Designing a nanobody against ubiquitin carboxyl-hydrolase

The nanobody covers a helical surface of its target, ubiquitin carboxyl-hydrolase, where a hydrophobic patch of cysteine, leucine and isoleucine lies among polar and charged side chains.

Target: MSDTKRKTGRPSKYSDEMAENICEKIANGRSLRSICAEDGMPTTSTVCKWLIENKEFSEQYARARDKQADYFAEEIIEIADSAEAESAAVAKAKLQIDARKWAASKIAPKKYGDKVEQQITGNLAIQADVKLSDLFLSDEE

Starting binder: QLQLVESGGGLVQAGGSMRLSCAASRNIFDYIMGWHRQAPGKQRELVAKILFSVTLYADSVKGRFTISRDNTKNTVYLQMNSLKVEDTAVYYCAARDVLTGEDYWGQGTQVTVSS

Co-folded model of the target and the binder:
Amino acid sequence: MSDTKRKTGRPSKYSDEMAENICEKIANGRSLRSICAEDGMPTTSTVCKWLIENKEFSEQYARARDKQADYFAEEIIEIADSAEAESAAVAKAKLQIDARKWAASKIAPKKYGDKVEQQITGNLAIQADVKLSDLFLSDEE
Amino acid sequence: QLQLVESGGGLVQAGGSMRLSCAASRNIFDYIMGWHRQAPGKQRELVAKILFSVTLYADSVKGRFTISRDNTKNTVYLQMNSLKVEDTAVYYCAARDVLTGEDYWGQGTQVTVSS
């Protein structure tokens, strides 16, 4: 296969140094795809292989993703504060802010999950089921 | 949060085939999905894992077992071919959230291979 054209210098072996490098870039807001496109970096498939083979790396990666959500949350404030007072600049800042809000809410839903209105509406029965469980326990006594 | 329910286990003759299913209670795109097994008196061991299109198999099942997923059904499968008596175990579905690092396990399903 020719692209297959083997990337000279592409690492294929896991190392603690490479893992730290990747996770630091993730924590600083980089996408896995953009990181793996750099010279000297593994492919996305290689990183996925490391995630399934190495429990320690998968845990480190999850911590890096949590920090990435925090990075986006902090960046939202900076984008808002630095936007020029002009309609095109405000529109671009809003697009950037909305994208980052969405990303943070998906990466760290417990911290940045915004709304569960459909879940709350659909959760009426679920919340009632929890209360009914309490009532059933009382009935059994 | 994520609930996993295995099905498809049972009794099968050596040399036969069986397919296990693991139904997840929500979308599993960002999960490392896998199968583990525990034979009587032994430690639980990895059988297979899948993340996106990347798979990993234990040496003892490579070439005989195939893990796959159906994203539209939030279901992971283990196709087991050329079964041997030593494949007898309780098979557990497992998931790891790639984003949070949390692990989830199913209740297990018994597979018994008779000769």
């Amino acid at each position: 296969m020719s692209d297959t054209k083997r990337k000279t210098g592409r690492p294929s072996k896991y190392s603690d140094e490479m893992a730290e490098n990747i996770c630091e870039k993730i924590a600083n807001g980089r996408s896995l795809r953009s990181i793996c496109a750099e010279d000297g970096m593994p492919t996305t498939s290689t990183v996925c292989k490391w995630l399934i083979e190495n429990k320690e790396f998968s845990e480190q990666y999850a911590r890096a993703r949590d920090k990435q959500a925090d990075y986006f949350a902090e960046e939202i404030i900076e984008i808002a504060d630095s936007a020029e007072a002009e309609s095109a600049a405000v529109a671009k800042a809003k697009l950037q802010i909305d994208a980052r809000k969405w990303a943070a809410s998906k990466i760290a839903p417990k911290k940045y999950g915004d709304k569960v209105e459909q879940q709350i509406t659909g959760n009426l029965a679920i919340q009632a089921d929890v209360k009914l469980s309490d009532l059933f326990l009382s009935d059994e006594e | 949060q994520l609930q996993l329910v295995e099905s498809g286990g049972g009794l099968v003759q050596a040399g036969g085939s069986m397919r296990l299913s693991c139904a997840a209670s929500r979308n599993i795109f960002d999960y490392i999905m896998g199968w583990h097994r525990q034979a009587p008196g032994k430690q639980r061991e990895l059988v297979a894992k899948i993340l996106f299109s990347v798979t990993l198999y234990a040496d003892s099942v490579k070439g005989r077992f195939t893990i796959s997923r159906d994203n539209t059904k939030n279901t992971v499968y283990l196709q087991m071919n050329s079964l041997k008596v030593e494949d007898t175990a309780v098979y557990y579905c497992a998931a790891r959230d790639v984003l949070t690092g949390e692990d989830y396990w199913g209740q297990g399903t018994q597979v018994t291979v008779s000769s």

All structures and binding effects here are computed, not measured. Numbering is sequential along each chain, without an antibody scheme. Each mutant is built on and compared with the working design, the best so far. Swaps are always in the binder, and target residues are labelled as such.

1. Q: L99 in CDR3 rests against target R65. What does L99N do? A: The swap is predicted to be beneficial and enters the working design. N99 hydrogen-bonds to target R65, so an amide probably suits this charged neighbour better than a hydrocarbon does.

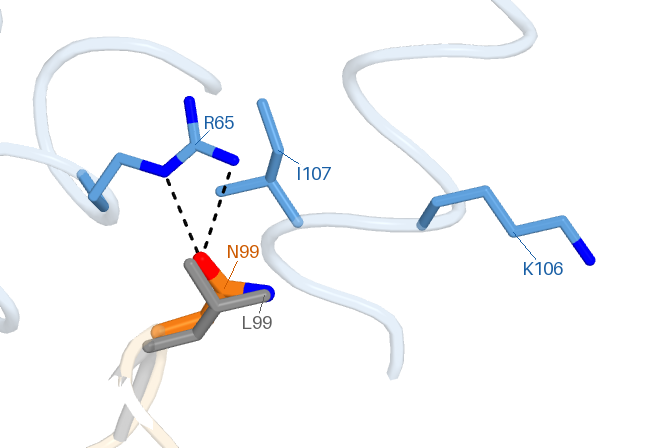
L99N near target R65, K106 and I107, with the old side chain gray, the new one orange and target residues blue. Each close-up shows one of several predicted models, with close polar atoms joined by dashes; the text goes by what most predictions agree on, which may be fewer bonds.

2. Q: V54 in CDR2 touches target S45, C48, K49 and I52. How does V54A fare? A: It is predicted to be neutral and is not adopted. Alanine still reaches target C48 and K49, suggesting that valine's extra contacts add little.

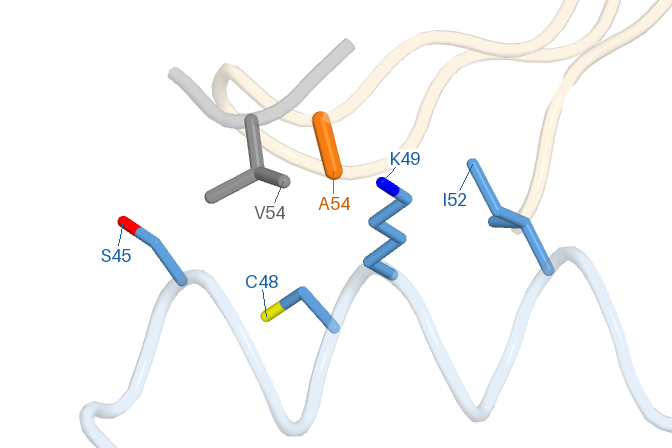
V54A beside target S45, C48, K49 and I52.

3. Q: I32 in CDR1 lies on target L51 and I52, V54 sits as before, and R96 in CDR3 touches target K55 and hydrogen-bonds to target S58. What follows from I32P, V54I and R96K? A: The mutant ranks far worse and is dropped. It cannot be placed reliably on the target, so contacts offer no explanation, though proline might distort the backbone.

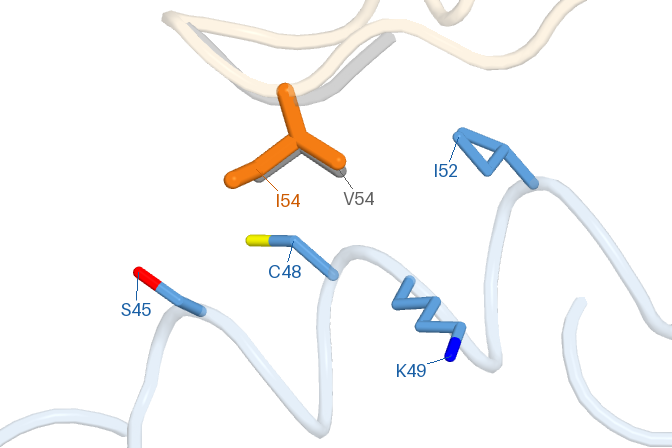
V54I, overlaid on the earlier pose, with target S45, C48, K49 and I52.

4. Q: In CDR2, F52 touches target C48, S53 has no stable partner, and V54 meets target S45, C48, K49 and I52. What about F52M, S53D and V54A? A: The combination is predicted to be advantageous and becomes the working design. M52 stays on target C48, A54 meets target C48 and K49, D53 hydrogen-bonds to target S45, and N99 now also leans on target R65. The new hydrogen bond may contribute, but S53D is not tested alone.

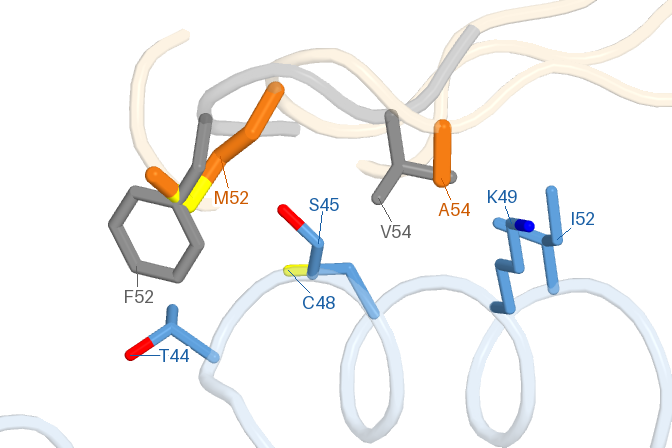
V54A and F52M with target T44, S45, C48, K49 and I52.

5. Q: In CDR1, R26 sits near the similarly charged target K106, F29 makes no lasting contact, and I32 lies on target L51 and I52. How do R26L, F29Y and I32F fare? A: They are predicted to be strongly deleterious and are discarded. L26 and Y29 lack partners, while F32 keeps the old contacts and adds target S58. The binder shifts, and its L51 loses target I52, perhaps because the ring at 32 crowds the patch.

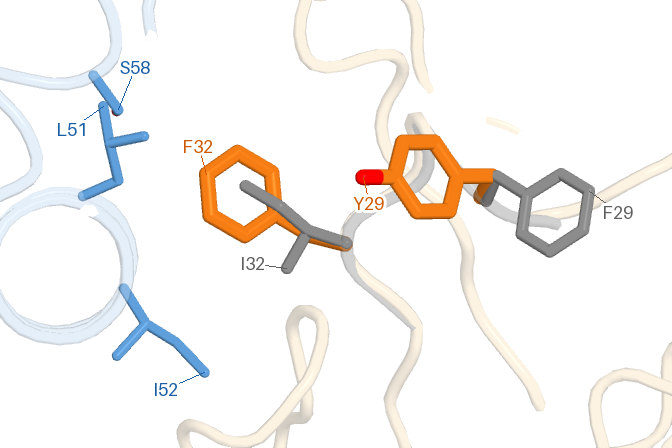
I32F and F29Y with target L51, I52 and S58, the old binder overlaid on the new pose.

6. Q: N27 and F29 have no stable partners, and M52 touches target C48. What do N27Y, F29R and M52V do? A: The mutant ranks about the same, so the working design stands. The pose moves, but V52 still meets target C48, and Y27 and R29 remain unengaged. Position 52 apparently accepts a smaller side chain.

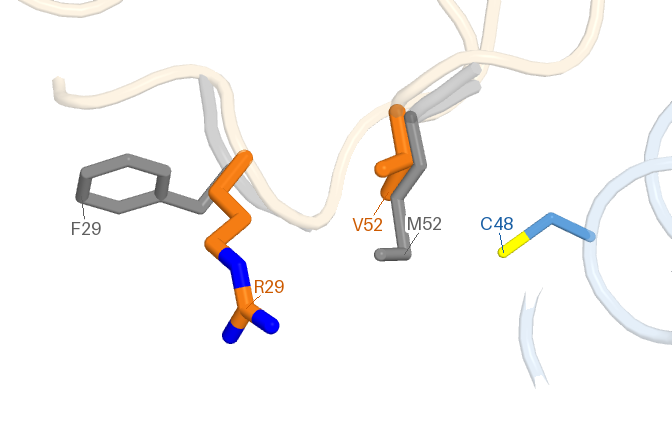
M52V and F29R with target C48, the old binder overlaid on the new pose.

7. Q: D30 in CDR1 only grazes target R65. What is the effect of D30Y? A: This swap is predicted to be damaging and is left behind. The binder shifts, and Y30 finds no lasting contact. Aspartate may offer an attraction to the arginine that uncharged tyrosine cannot replace.

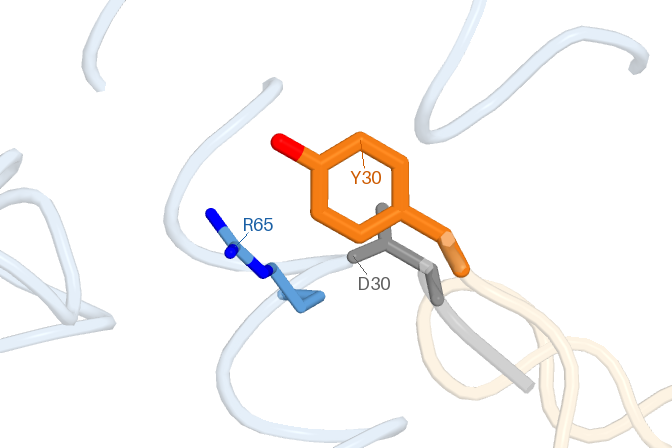
D30Y with target R65.

8. Q: R26 is near target K106, while N27 and F29 lack partners. What comes of R26N, N27S and F29L? A: They are predicted to be tolerated, without gain, and are not kept. None of the new residues engages the target steadily, and the repulsion removed at position 26 seems to matter little.

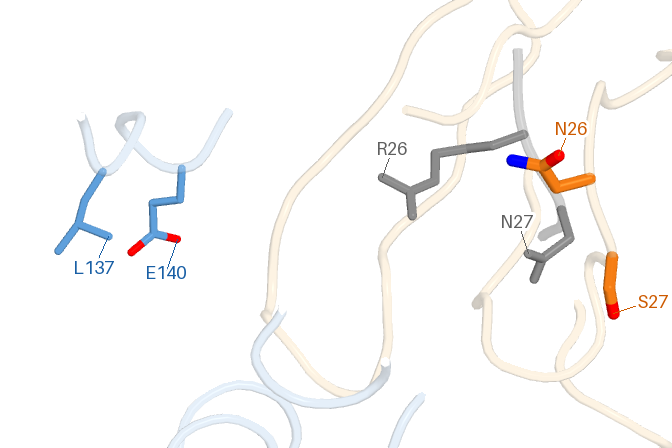
R26N and N27S with target L137 and E140.

9. Q: R26 neighbours target K106, D53 hydrogen-bonds to target S45, and L56 in CDR2 rests on target I52. How do R26Y, D53S and L56D compare? A: The mutant ranks far worse and is rejected. In a shifted pose, Y26 and S53 have no stable partners, and D56 only brushes target I52 and E53. Losing the hydrogen bond and placing an acid near a glutamate could both be costly.

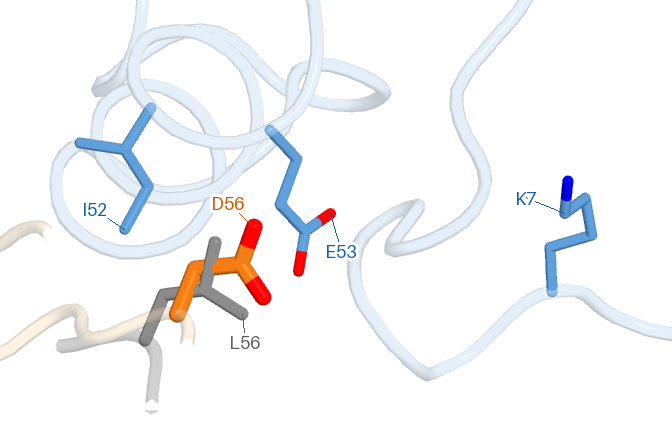
L56D with target K7, I52 and E53.

10. Q: R26 and L56 sit as before, and N99 touches and hydrogen-bonds to target R65. What happens with R26W, L56E and N99T? A: The set is predicted to be severely damaging and is dropped. No dependable pose emerges, leaving the cause uncertain. Another acid at 56 and the loss of the amide at 99 are both candidates.

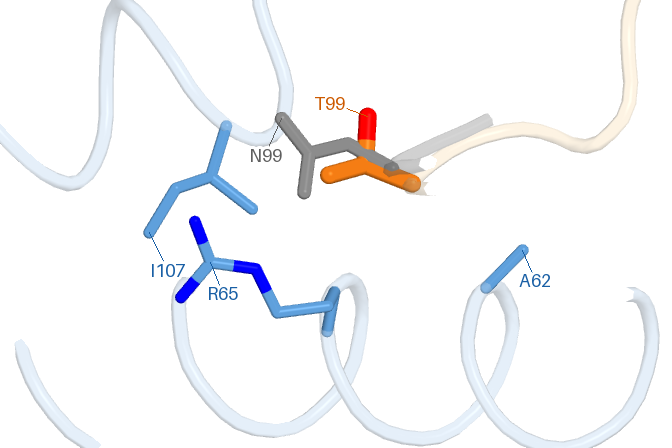
N99T, overlaid on the earlier pose, with target A62, R65 and I107.

11. Q: F29 lacks a partner, binder L51 in CDR2 covers target C48, L51 and I52, and G101 in CDR3 grazes target A62. What do F29I, L51F and G101R do? A: The mutant ranks better and becomes the working design. I29 stays unengaged, and F51 covers the same patch. R101 lies along target S58, E59 and A62, hydrogen-bonding to the serine and forming a salt bridge with the glutamate. As the pose shifts, D30 forms a salt bridge with target R65, T100 reaches target P109, L56 leaves target I52, and R96 escapes the positive charge of target K55. Fuller packing and better charge pairing may both help.

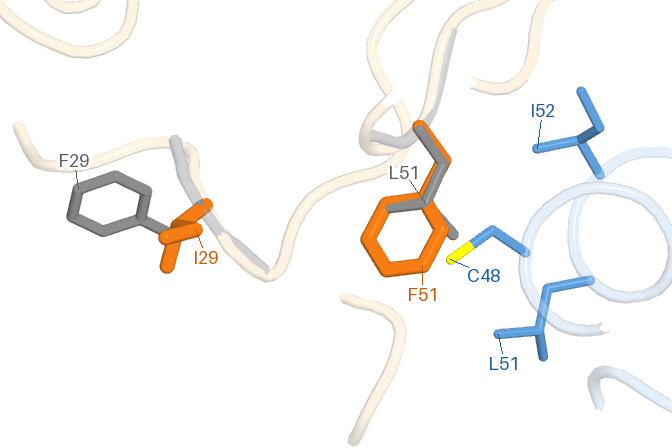
L51F and F29I with target C48, L51 and I52, the old binder overlaid on the new pose.

12. Q: Binder K49 in CDR2 hydrogen-bonds to the backbone of target I52 and pairs with target E140. R101 holds target S58, E59 and A62, and E102 has no partner. What about K49L, R101G and E102D? A: They are predicted to be highly deleterious and are not retained. L49 merely rests on target I52, G101 skims target K55 and A62, and D102 stays free. The binder moves, bringing I32 onto target L51 and T100 off target P109. The polar bonds lost at 49 and 101 are a likely cause.

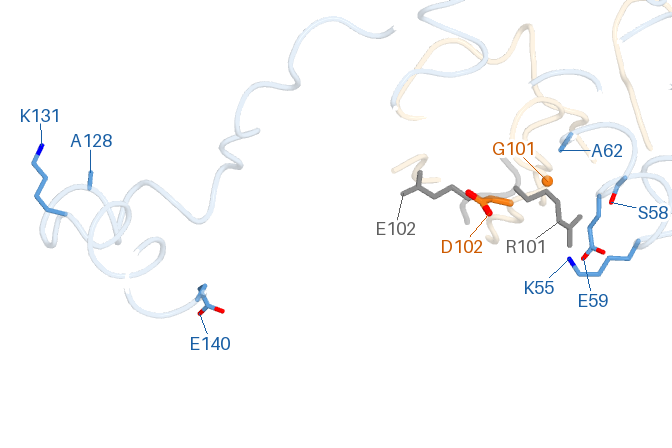
R101G and E102D with target residues including K55, S58, E59 and A62.

13. Q: M52 touches target C48, D97 in CDR3 has no partner, and R101 holds target S58, E59 and A62. How do M52E, D97N and R101A fare? A: Together they are predicted to be neutral, and the working design stays. E52 keeps target C48, N97 is unengaged, and A101 touches target E59. The shifted pose loses the D30 salt bridge and the T100 contact, and returns I32 to target L51, L56 to target I52, and R96 toward target K55. Arginine at 101 thus appears dispensable here, which casts suspicion on K49L in mutant 12.

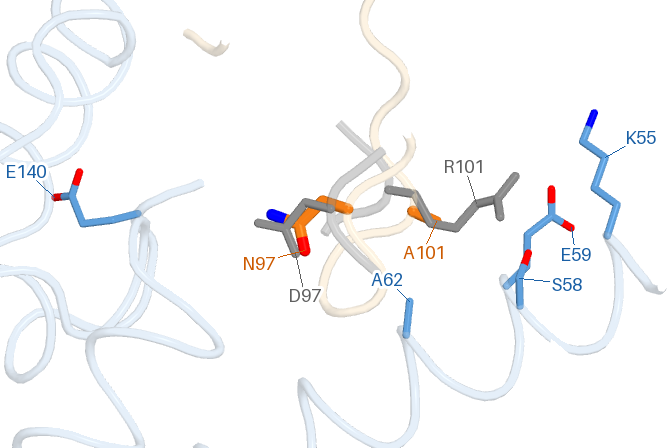
R101A and D97N with target K55, S58, E59, A62 and E140.

14. Q: F51 covers target C48, L51 and I52, D53 touches and hydrogen-bonds to target S45, and E102 is free. What follows from F51M, D53T and E102L? A: This mutant ranks far worse and is set aside. M51 meets the same residues, T53 keeps the hydrogen bond but not the packing, L102 stays free, and L56 regains target I52. These modest changes do not explain so large a drop, though losing the ring or the negative charges may matter.

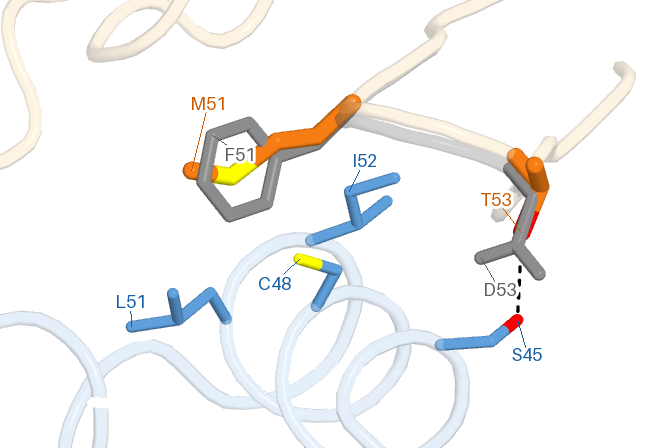
F51M and D53T with target S45, C48, L51 and I52, the old binder overlaid on the new pose.

15. Q: F51 covers the hydrophobic patch, L56 touches target E53, and R101 holds target S58, E59 and A62. What do F51I, L56T and R101S do? A: They are predicted to be very damaging and are not carried forward. In a shifted pose, I51 misses target L51, T56 only brushes target I52 and E53, S101 grazes target A62, and T100 leaves target P109. Thinner packing at several sites probably adds up.

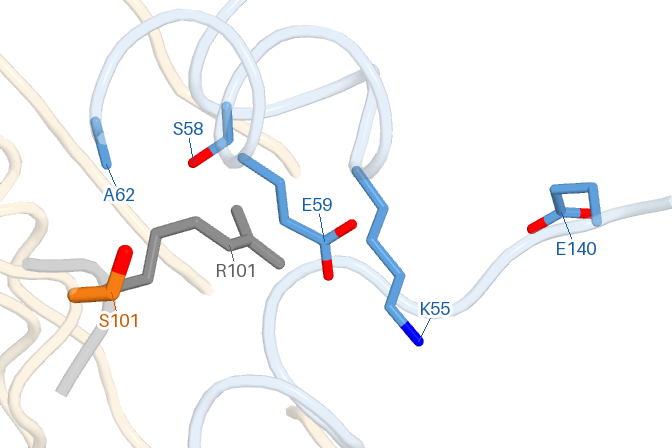
R101S with target K55, S58, E59, A62 and E140.

The best design overall is mutant 11, which ranks far better than the start and has a confidently predicted interface. It carries F29I, L51F, F52M, S53D, V54A, L99N and G101R.

Final binder: QLQLVESGGGLVQAGGSMRLSCAASRNIIDYIMGWHRQAPGKQRELVAKIFMDATLYADSVKGRFTISRDNTKNTVYLQMNSLKVEDTAVYYCAARDVNTREDYWGQGTQVTVSS

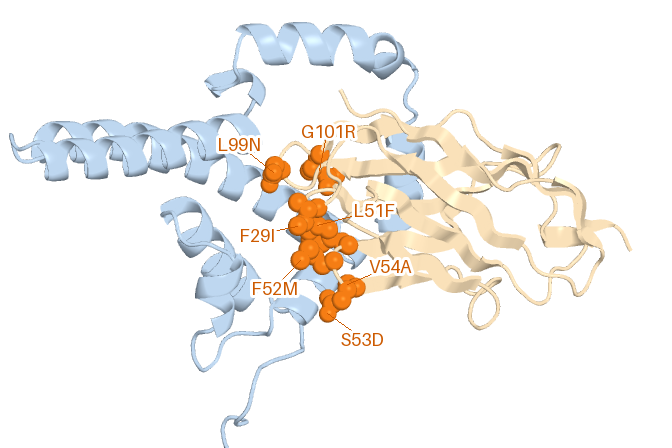
The final complex, with the target pale blue, the binder pale orange and side chains that differ from the start as orange spheres.

The predictions favor hydrophobic cover for target C48, L51 and I52, supplied by binder F51 and I32. Around it they favor matched polar partners: lysine at 49 for the backbone of target I52 and for target E140, aspartate at 53 for target S45, and aspartate at 30 and asparagine at 99 for target R65. Only the last two preferences rest on single swaps. In the final model, binder H36, A94, R96, D103 and W105 also surround target F136, though no mutant isolates their roles.

Positions 26, 27, 29 and 52 appear permissive, and 54 accepts valine or alanine. Arginine at 101 complements target E59, yet alanine is tolerated in one combination. The predictions disfavor tyrosine at 30 and, less certainly because those swaps come in groups, proline or phenylalanine at 32, leucine at 49, methionine or isoleucine at 51, and an acid or threonine at 56.